# Antibody variants against a staphylococcal eL8/eL30/eS12/Gadd45 domain protein

A phenylalanine on a helix near the target's N terminus gives a hydrophobic focus to a binding site otherwise rich in charged and polar residues. The target is a ribosomal protein eL8/eL30/eS12/Gadd45 domain-containing protein from Staphylococcus, and the binder is an antibody Fv.

Target sequence: MTKEQIFNFLGLAMRARKVKVGESVLISEIKKRNIKLVILSTDASDNAKKNIKNKCDTYHVPFRVFGTRVELGQSLGKEERVNVGVTDSGFSKKLMSMIDEYCKE

Starting design: VH: EVQLVQSGAEVKKPGSSVKVSCKASGGIISDYTYSWVRQAPGQGLEWMGAIFFAGGKINYAQKFQGRVTITADESTSTAYMELSSLRSEDTAVYYCARNLKNYDLLAYWGQGTLVTVSS VL: NFMLTQPHSVSESPGKTVTISCTRSSGKIGYYNIQWYQQRPGSAPTTVIYEDDYRPSGVPDRFSGSIDSSSNSASLTISGLKTEDEADYYCQSFDYDILIRIFGGGTKLTVL

Modelled complex:
């Protein structure tokens, strides 16, 4: 499992309109129970990580720390992104499995 | 609650085409994935293809590639499946199904349309 | 492409427990969600399990789903069998890499 494969699959989820970006949008969608996975950048500030993680814990949303802000932004055809929310259950399951396999290697 | 209402049964000759309609109540058709699934008499469920939420992308099972055409008309909330070059093996009940939003589950099924291909 | 293999038929007595298997031929089953559908004669399929182990509202708690990564299979388990459970059962998976849905071949459950 490579980083490129994971970012390509995240890009597919974006083109399928199953991705949300922006901290305030993401927190709102988490509260609505629309987010199935949060991906937080590796270079997010400690405060940003804590705030998003606390919301995920409260609403039982899995999260992963993966990719830099630049890498996440590029995978979505966007500028830098600190956090990414995936709204689709199937994309979420596959992304988590890919990230977890990559991190074991 | 979403209801999927399909067009009525059809009897067709080999070599012809059939076009089955599936009208959705209570929703914007473009926000969902519509699958077509058939079932020959005494046989299992066979997925034929779908219109996916990724900008209306259409994907077909390899077995039907070149013979099936799936379309949708948002203004009438109706999806269509057309199967060409019909053979007796195409005799089946044809279902449309819509996913549960953001899940793989085919949550809503039409009543089915019997297509009989006989000489 | 992959296949989902189910036993053609299973049977068991009322009150007993039956397990219907669904084995994936290639790719890790744990990467994908598994759905289970029940179909009675003359009717469209209905959902009994989705997301591997989730029951929709209205499905009895005697229906359960599980995943076994070592055998690369999913299972539908029906405990306290009732005659009304006699039906065909299908597993289904979705491959997001190639955007296809695959059904298992189906299992006829007979309650004797």
């Amino acid at each position: 499992m490579t980083k490129e494969q994971i970012f390509n699959f995240l890009g597919l989820a974006m083109r399928a309109r199953k991705v949300k970006v922006g901290e305030s949008v993401l927190i709102s969608e988490i509260k609505k129970r629309n987010i199935k996975l949060v991906i937080l950048s590796t270079d997010a500030s400690d405060n940003a990580k804590k705030n998003i993680k606390n919301k995920c814990d409260t609403y039982h949303v899995p999260f992963r720390v993966f990719g830099t802000r630049v890498e996440l932004g590029q995978s979505l055809g966007k500028e830098e992104r600190v956090n990414v929310g995936v709204t689709d259950s199937g994309f979420s399951k596959k992304l988590m499995s890919m990230i977890d396999e990559y991190c074991k290697e | 609650e979403v209801q999927l209402v399909q067009s009525g049964a059809e009897v067709k000759k080999p070599g012809s085409s059939v076009k089955v309609s599936c009208k959705a109540s209570g929703g914007i058709i473009s926000d969902y994935t519509y699958s077509w699934v058939r079932q020959a008499p005494g046989q299992g469920l066979e997925w034929m293809g779908a219109i996916f939420f990724a900008g209306g992308k259409i994907n077909y099972a390899q077995k039907f590639q070149g013979r099936v055409t799936i379309t949708a008309d948002e203004s009438t909330s109706t999806a269509y499946m057309e199967l060409s070059s019909l053979r007796s093996e195409d005799t089946a009940v044809y279902y449309c199904a819509r996913n549960l939003k953001n899940y793989d589950l085919l949550a809503y099924w039409g009543q089915g349309t019997l297509v009989t291909v006989s000489s | 492409n992959f296949m989902l293999t189910q036993p053609h038929s299973v049977s068991e007595s009322p009150g007993k427990t039956v397990t219907i298997s669904c084995t994936r031929s290639s790719g890790k089953i744990g990467y994908y969600n598994i759905q289970w559908y029940q179909q009675r004669p003359g009717s469209a399929p209905t959902t009994v399990i989705y997301e591997d182990d989730y029951r929709p509202s209205g499905v009895p708690d005697r229906f359960s789903g599980s995943i076994d990564s070592s055998s690369n299979s999913a299972s539908l388990t029906i405990s306290g069998l009732k005659t009304e459970d006699e039906a065909d059962y299908y597993c289904q998976s979705f491959d997001y890499d190639i955007l296809i849905r695959i059904f298992g071949g189906g299992t006829k459950l007979t309650v004797l």

All structures are predicted, and the binding outcomes are computed from them rather than measured. Numbering is sequential along each chain, with antibody residues marked heavy or light. Each design is built on and compared with the current lead, initially the starting design.

## Light Y96→N

Light Y96→N is predicted to impair binding severely. The tyrosine lies against target F9, G90 and F91 and hydrogen-bonds to target D88, whereas the asparagine variant cannot be placed reliably. A small polar side chain probably covers this hydrophobic patch poorly. The mutation is dropped.

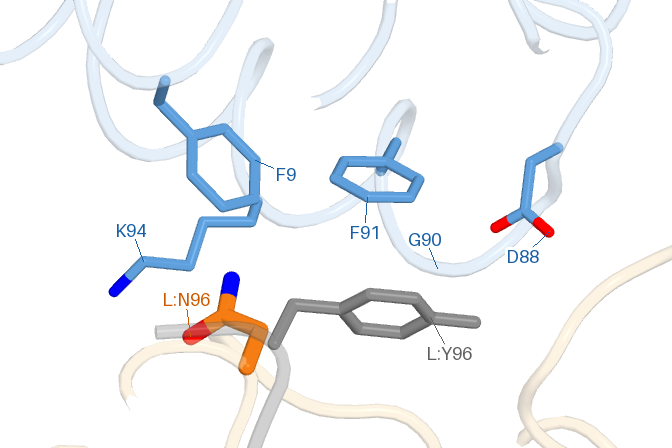
Light Y96→N, overlaid on the earlier pose near target F9, D88, G90, F91 and K94, with the old side chain gray, the new one orange and target residues blue. Dashes in these pictures mark polar contacts in a single prediction; only those that persist from model to model count as bonds in the text.

## Heavy N102→Y / light K28→N

With heavy N102→Y / light K28→N, the antibody is far less likely to bind, by the model, and the lead stands. Heavy N102 hydrogen-bonds to target K18 and pairs backbones with target S89, while light K28 forms a salt bridge with target E101. The variant has no dependable pose. Added bulk, lost charge or both may be responsible.

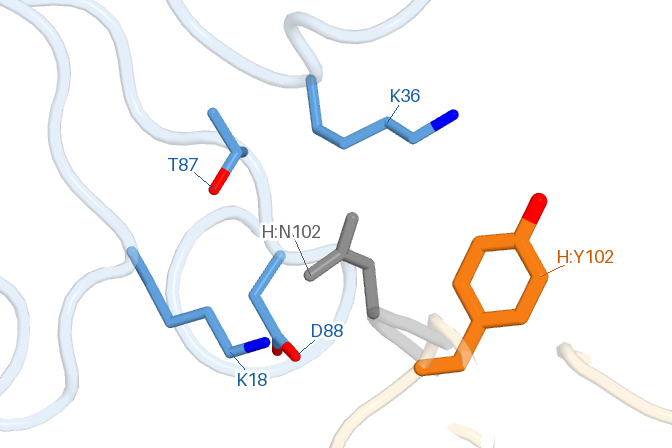
Heavy N102→Y beside target K18, K36, T87 and D88.

## Heavy A54→G / light Y32→H

Heavy A54→G / light Y32→H is predicted to be harmless but brings no gain, and is not kept. Glycine gives up the alanine's contact with target A16. Histidine loses the tyrosine's hydrogen bond to target K94, yet still rests against it and keeps the backbone bond to target K93. Both lost contacts appear dispensable here.

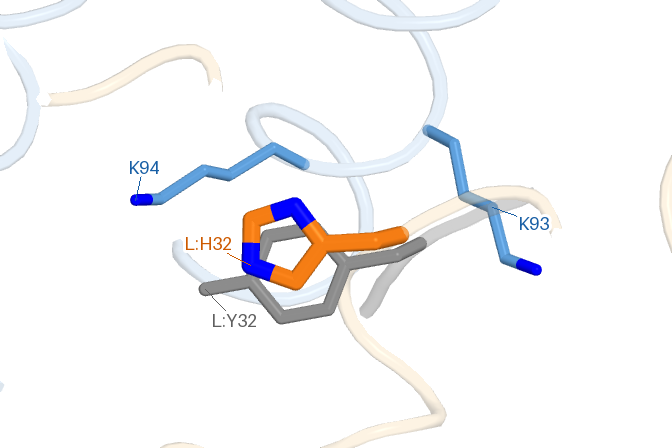
Light Y32→H with target K93 and K94.

## Light Y31→H / Y32→W

The modelled interaction gets much weaker with light Y31→H / Y32→W, and the pair is discarded. In the lead, light Y31 lies along target K94 and S97 and hydrogen-bonds to E101, while light Y32 engages target K93 and K94. No reliable complex emerges for the variant. Shrinking one ring and enlarging its neighbor may spoil the fit along this helix.

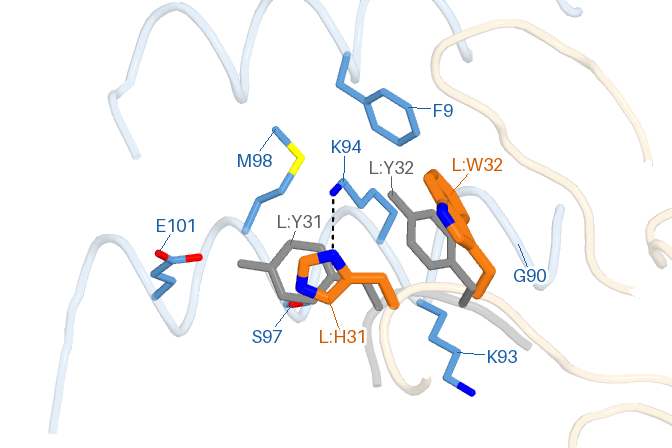
Light Y31→H / Y32→W among target residues including K93, K94, S97 and E101.

## Heavy Y103→S / light Y96→I

Heavy Y103→S / light Y96→I is predicted to improve binding, and this design becomes the current lead. Heavy Y103 contacts target K36 and S89, whereas serine only grazes D88 and S89. Isoleucine still covers target F9, G90 and F91 but cannot hydrogen-bond to D88, and light N33 loses its bond to target K93. These losses do not explain the gain, and neither mutation can be credited alone.

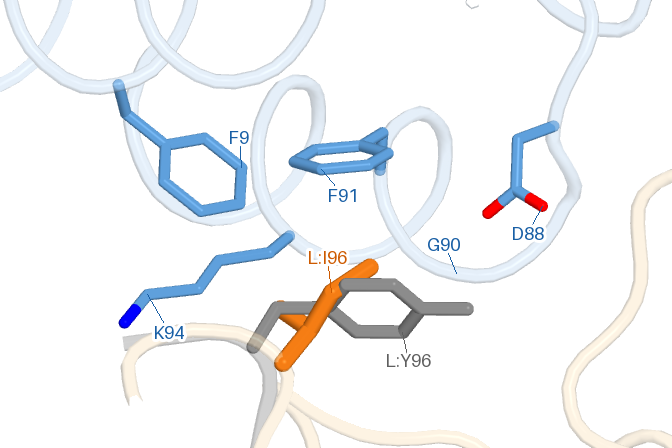
Light Y96→I with target F9, D88, G90, F91 and K94.

## Heavy N102→Y / light Y31→W

The combination heavy N102→Y / light Y31→W is computed to be strongly unfavorable and is dropped. Heavy Y102 keeps the backbone pairing with target S89 and reaches target N34, but loses the hydrogen bond to K18. Tryptophan only skims target K93, K94 and S97, with no bond to E101, and light D97 no longer sits against target K94. Either larger ring may be too bulky for its place.

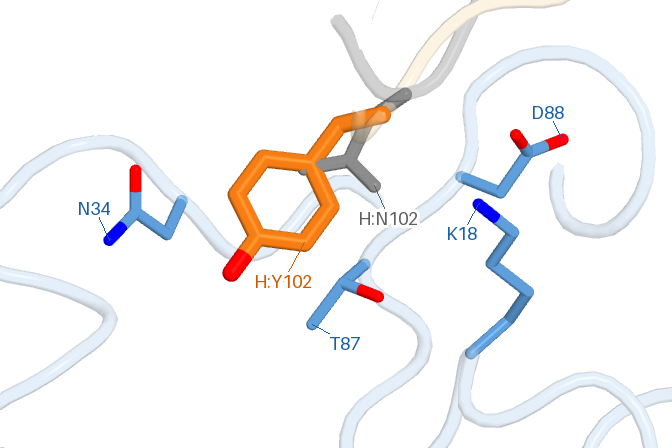
Heavy N102→Y near target K18, N34, T87 and D88.

## Heavy N102→L / light Y31→K

By the model, heavy N102→L / light Y31→K makes binding far less likely, so the lead is unchanged. Without a trustworthy pose, the reasons can only be inferred. Leucine's side chain cannot hydrogen-bond to target K18, and lysine replaces an aromatic ring with a positive charge next to target K94.

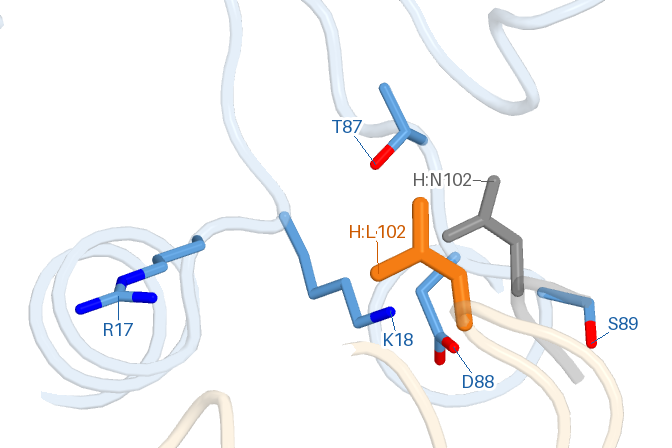
Heavy N102→L, overlaid on the earlier pose, with target R17, K18, T87, D88 and S89.

## Light Y31→I

On its own, light Y31→I is predicted to be harmful and is not kept. Isoleucine still touches target K94 but loses the contact with S97 and the hydrogen bond to E101. The salt bridge from light K28 to target E101 also disappears. A short branched side chain seems unable to span the helix as the ring does.

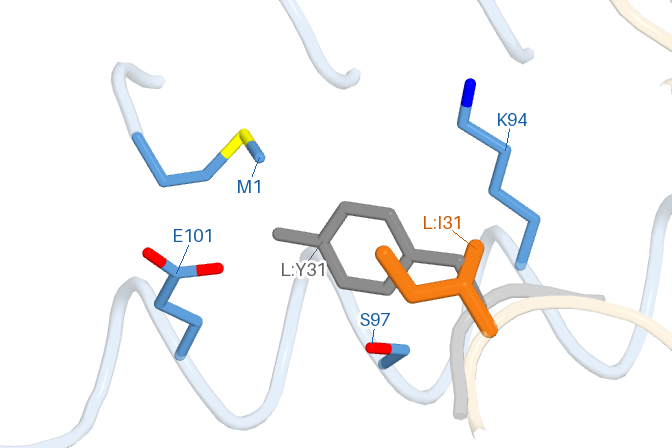
Light Y31→I with target M1, K94, S97 and E101.

## Light I96→L

Light I96→L leaves the modelled interaction about as strong as before, and isoleucine stays. Both isomers contact target F9, G90 and F91, while neighboring light D97 shifts its packing from target K94 to F9. The patch apparently accepts more than one hydrophobic shape.

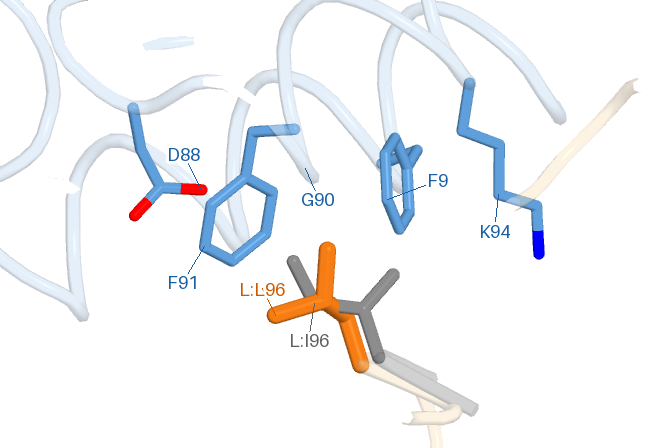
Light I96→L beside target F9, D88, G90, F91 and K94.

## Heavy G55→L

The modelled interaction gets stronger with heavy G55→L, which joins the current lead. Glycine at this CDR-H2 position has no consistent contact, whereas leucine reaches target A16. A salt bridge also appears between heavy D31 and target R17. The gain plausibly comes from extending the interface with a nonpolar side chain.

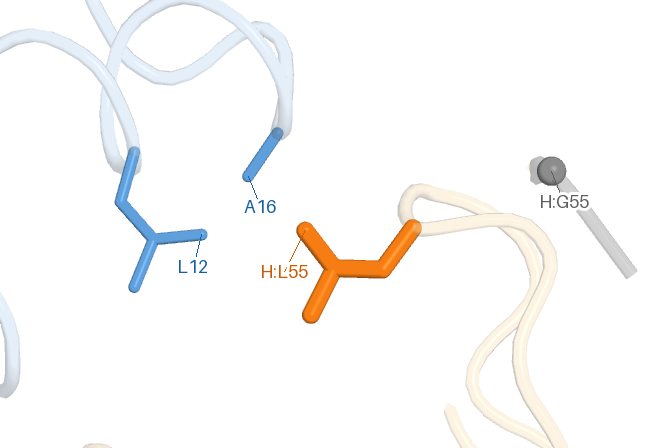
Heavy G55→L near target L12 and A16, with the old binder overlaid on the new pose.

## Light Y32→R

Light Y32→R is predicted to be very harmful and is discarded. Tyrosine makes a backbone hydrogen bond to target K93 and both touches and hydrogen-bonds to K94. The arginine variant finds no convincing placement, possibly because the two lysines repel its positive charge.

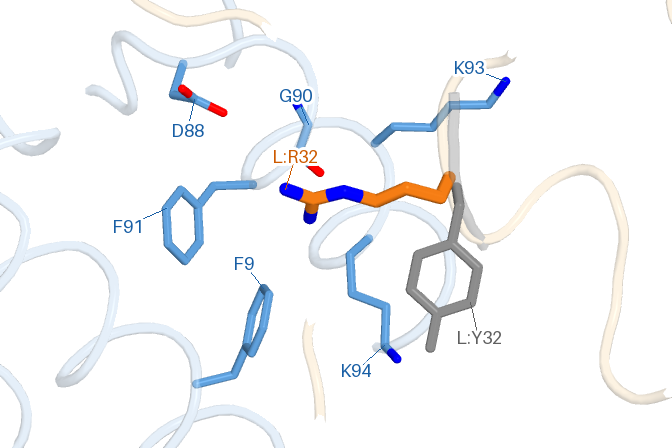
Light Y32→R among target residues including F9, K93 and K94.

## Light Y32→F / D52→N

Together, light Y32→F / D52→N are predicted to impair binding greatly, and neither is kept. Phenylalanine lacks the tyrosine's hydroxyl near target K94, and asparagine removes the charge that pairs light D52 with target K93. The variant's pose is uncertain. Because light H32 was tolerated without a hydrogen bond to K94, the lost salt bridge is the likelier cause, although no design isolates it.

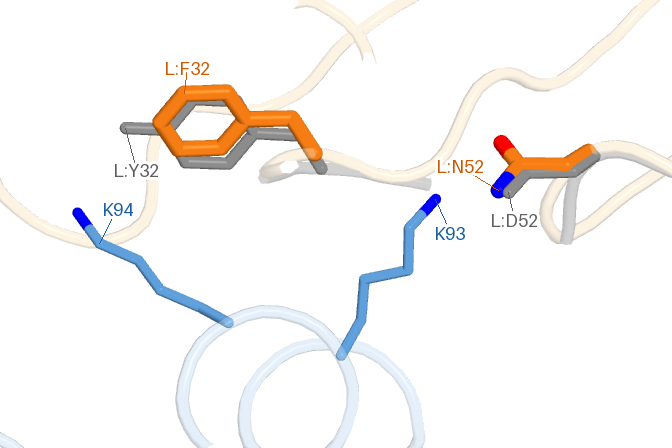
Light Y32→F / D52→N, overlaid on the earlier pose, with target K93 and K94.

## Heavy D104→H / light N33→L

Heavy D104→H / light N33→L is computed to be unfavorable, and the lead stands. Histidine gains a hydrogen bond to target D88, where aspartate only brushes S89. Leucine trades the asparagine's hydrogen bond to target S89 for packing against S89 and K93. Light E51 loses its packing against target S89, while light I96 regains contact with target G90. Disturbing the serine's polar partners may outweigh the additions.

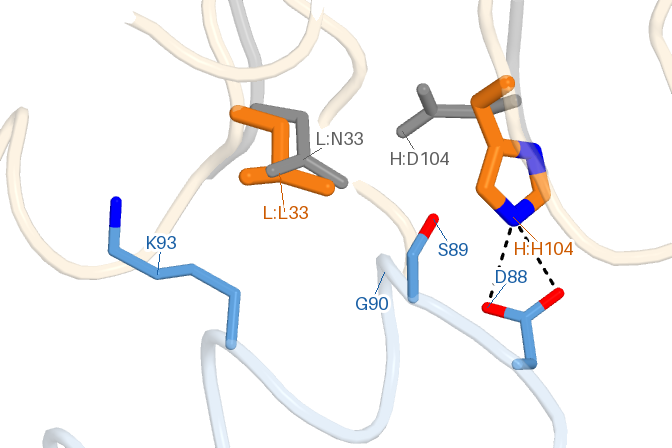
Heavy D104→H / light N33→L with target D88, S89, G90 and K93.

## Heavy I29→F / light I96→Y

A design carrying heavy I29→F / light I96→Y is more likely to bind, by the model, and becomes the current lead. The restored tyrosine keeps target F9 and F91, adds G90 and hydrogen-bonds to D88. Heavy position 29 makes no stable contact before or after.

Elsewhere, heavy A54 reaches target R17, light Y31 reaches target M1 and light D97 reaches target F9. Heavy D31 loses its salt bridge, and light Y32 its hydrogen bond to target K94. The tyrosine offers a direct explanation, but the phenylalanine may contribute by reshaping CDR-H1.

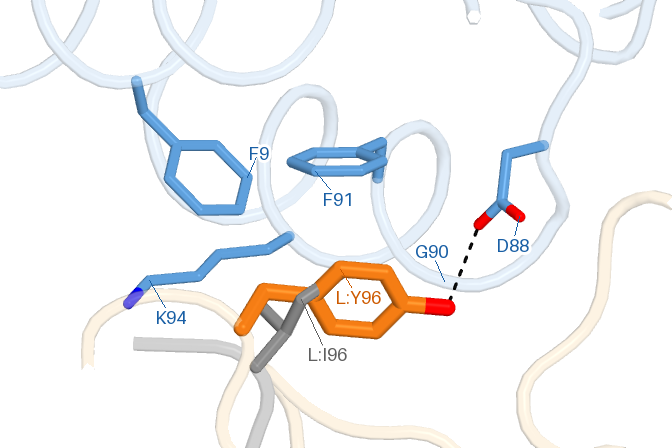
Light I96→Y with target F9, D88, G90, F91 and K94.

## Heavy N102→D / light Y31→F

Predicted binding hardly changes with heavy N102→D / light Y31→F, so the lead is retained. Aspartate keeps the backbone pairing with target S89 and forms a salt bridge with K18, perhaps offset by the nearby negative charge of target D88. Phenylalanine loses the hydrogen bond to target E101 but preserves the contacts with M1, K94, S97 and M98.

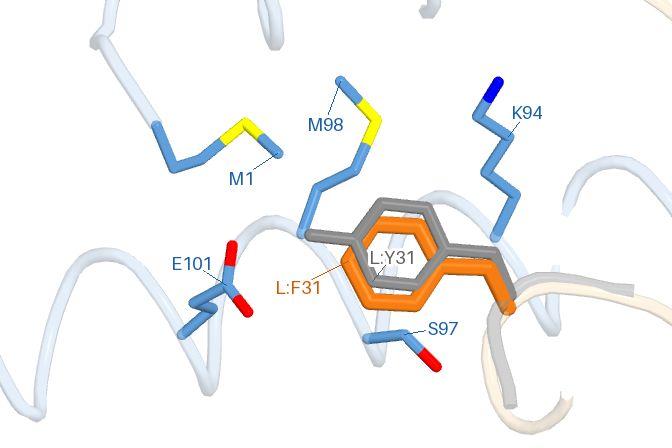
Light Y31→F beside target M1, K94, S97, M98 and E101.

## Light G30→S / D97→N

Light G30→S / D97→N is computed to be neutral and is not carried forward. Serine keeps the glycine's backbone hydrogen bond to target S97. Asparagine still touches target F9 and replaces the salt bridge to K94 with a hydrogen bond, while light Y32 regains its own bond to that lysine. Neutral polar partners seem sufficient here.

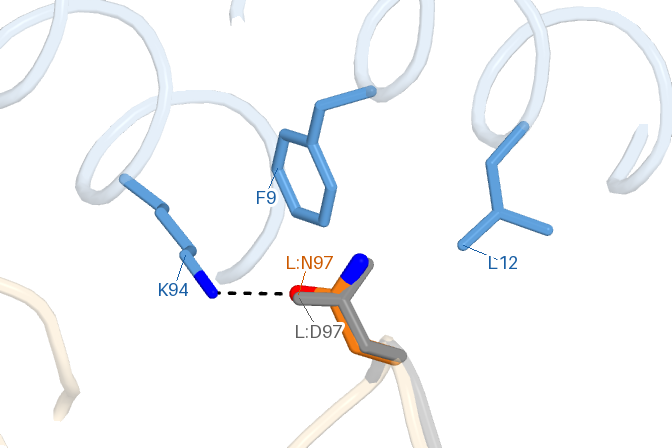
Light D97→N with target F9, L12 and K94.

## Light Y31→F / Y54→K

The pair light Y31→F / Y54→K is predicted to be harmless, without displacing the lead. Light position 54 has no lasting contact as either residue. Phenylalanine again covers target M1, K94, S97 and M98 without bonding to E101, suggesting that the ring matters more than its hydroxyl.

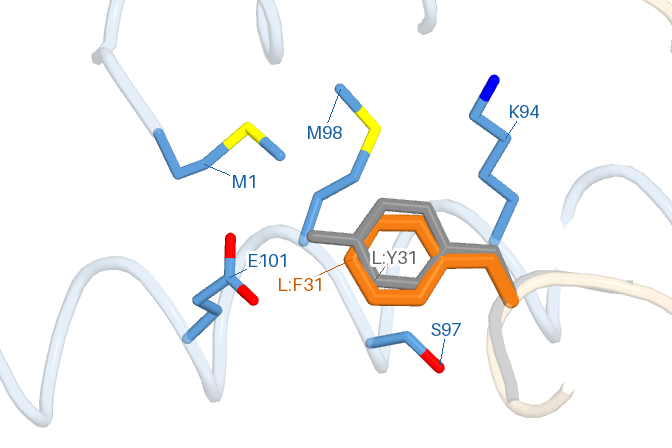
Light Y31→F near target M1, K94, S97, M98 and E101.

## Light D53→T / L99→F

With light D53→T / L99→F, the modelled interaction stays about the same, and the lead is unchanged. Neither original residue engages the target consistently, nor does threonine. Phenylalanine adds contacts with target L12 and F91, and the contacts do not explain why no gain follows.

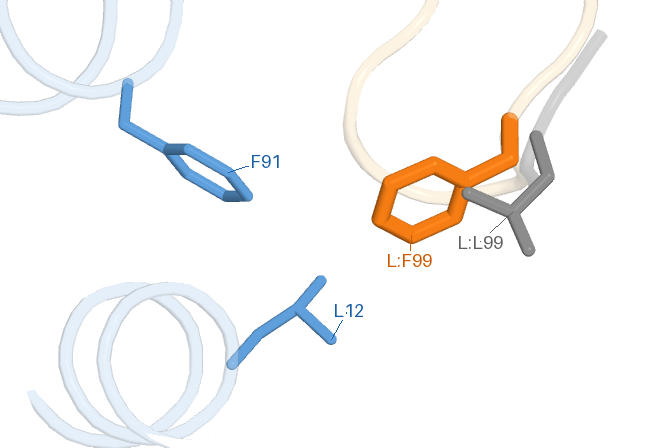
Light L99→F with target L12 and F91.

## Heavy I29→F / G55→L / Y103→S

The best design overall carries heavy I29→F / G55→L / Y103→S, with the light chain back at its starting sequence. By the model, it is far more likely to bind than the starting design, and its interface is predicted with confidence.

Final design: VH: EVQLVQSGAEVKKPGSSVKVSCKASGGIFSDYTYSWVRQAPGQGLEWMGAIFFALGKINYAQKFQGRVTITADESTSTAYMELSSLRSEDTAVYYCARNLKNSDLLAYWGQGTLVTVSS VL: NFMLTQPHSVSESPGKTVTISCTRSSGKIGYYNIQWYQQRPGSAPTTVIYEDDYRPSGVPDRFSGSIDSSSNSASLTISGLKTEDEADYYCQSFDYDILIRIFGGGTKLTVL

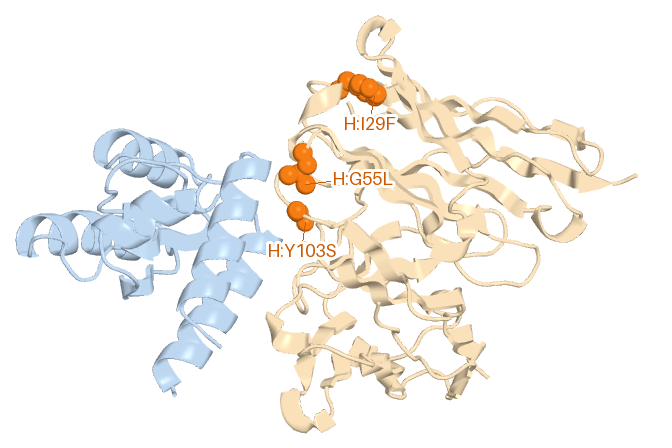
The whole final complex, with the target pale blue, the binder pale orange and the side chains that differ from the start as orange spheres.

## What the target wants from a binder

The predictions favor a sizeable hydrophobic side chain at light 96, over target F9 and F91. Tyrosine, isoleucine and leucine all serve, and tyrosine also bonds to target D88. Light 31 suits tyrosine or phenylalanine along target K94, S97 and M98. Leucine at heavy 55 extends the interface to target R15 and A16, and is the only predicted improvement isolated to one mutation. Heavy F29 and S103 each arrive with a second mutation, so their separate worth is unknown.

Around these contacts, the models favor polar partners: asparagine or aspartate at heavy 102 for target K18, light N33 and E51 for target S89, and probably a negative charge at light 52 for target K93. Light 32 accepts tyrosine or histidine, and light 97 aspartate or asparagine.

The predictions argue most directly against asparagine at light 96, isoleucine at light 31 and arginine at light 32. Paired mutations also cast doubt on tyrosine or leucine at heavy 102, on histidine, tryptophan or lysine at light 31, and on removing the polar partners of target S89 or the charge facing target K93.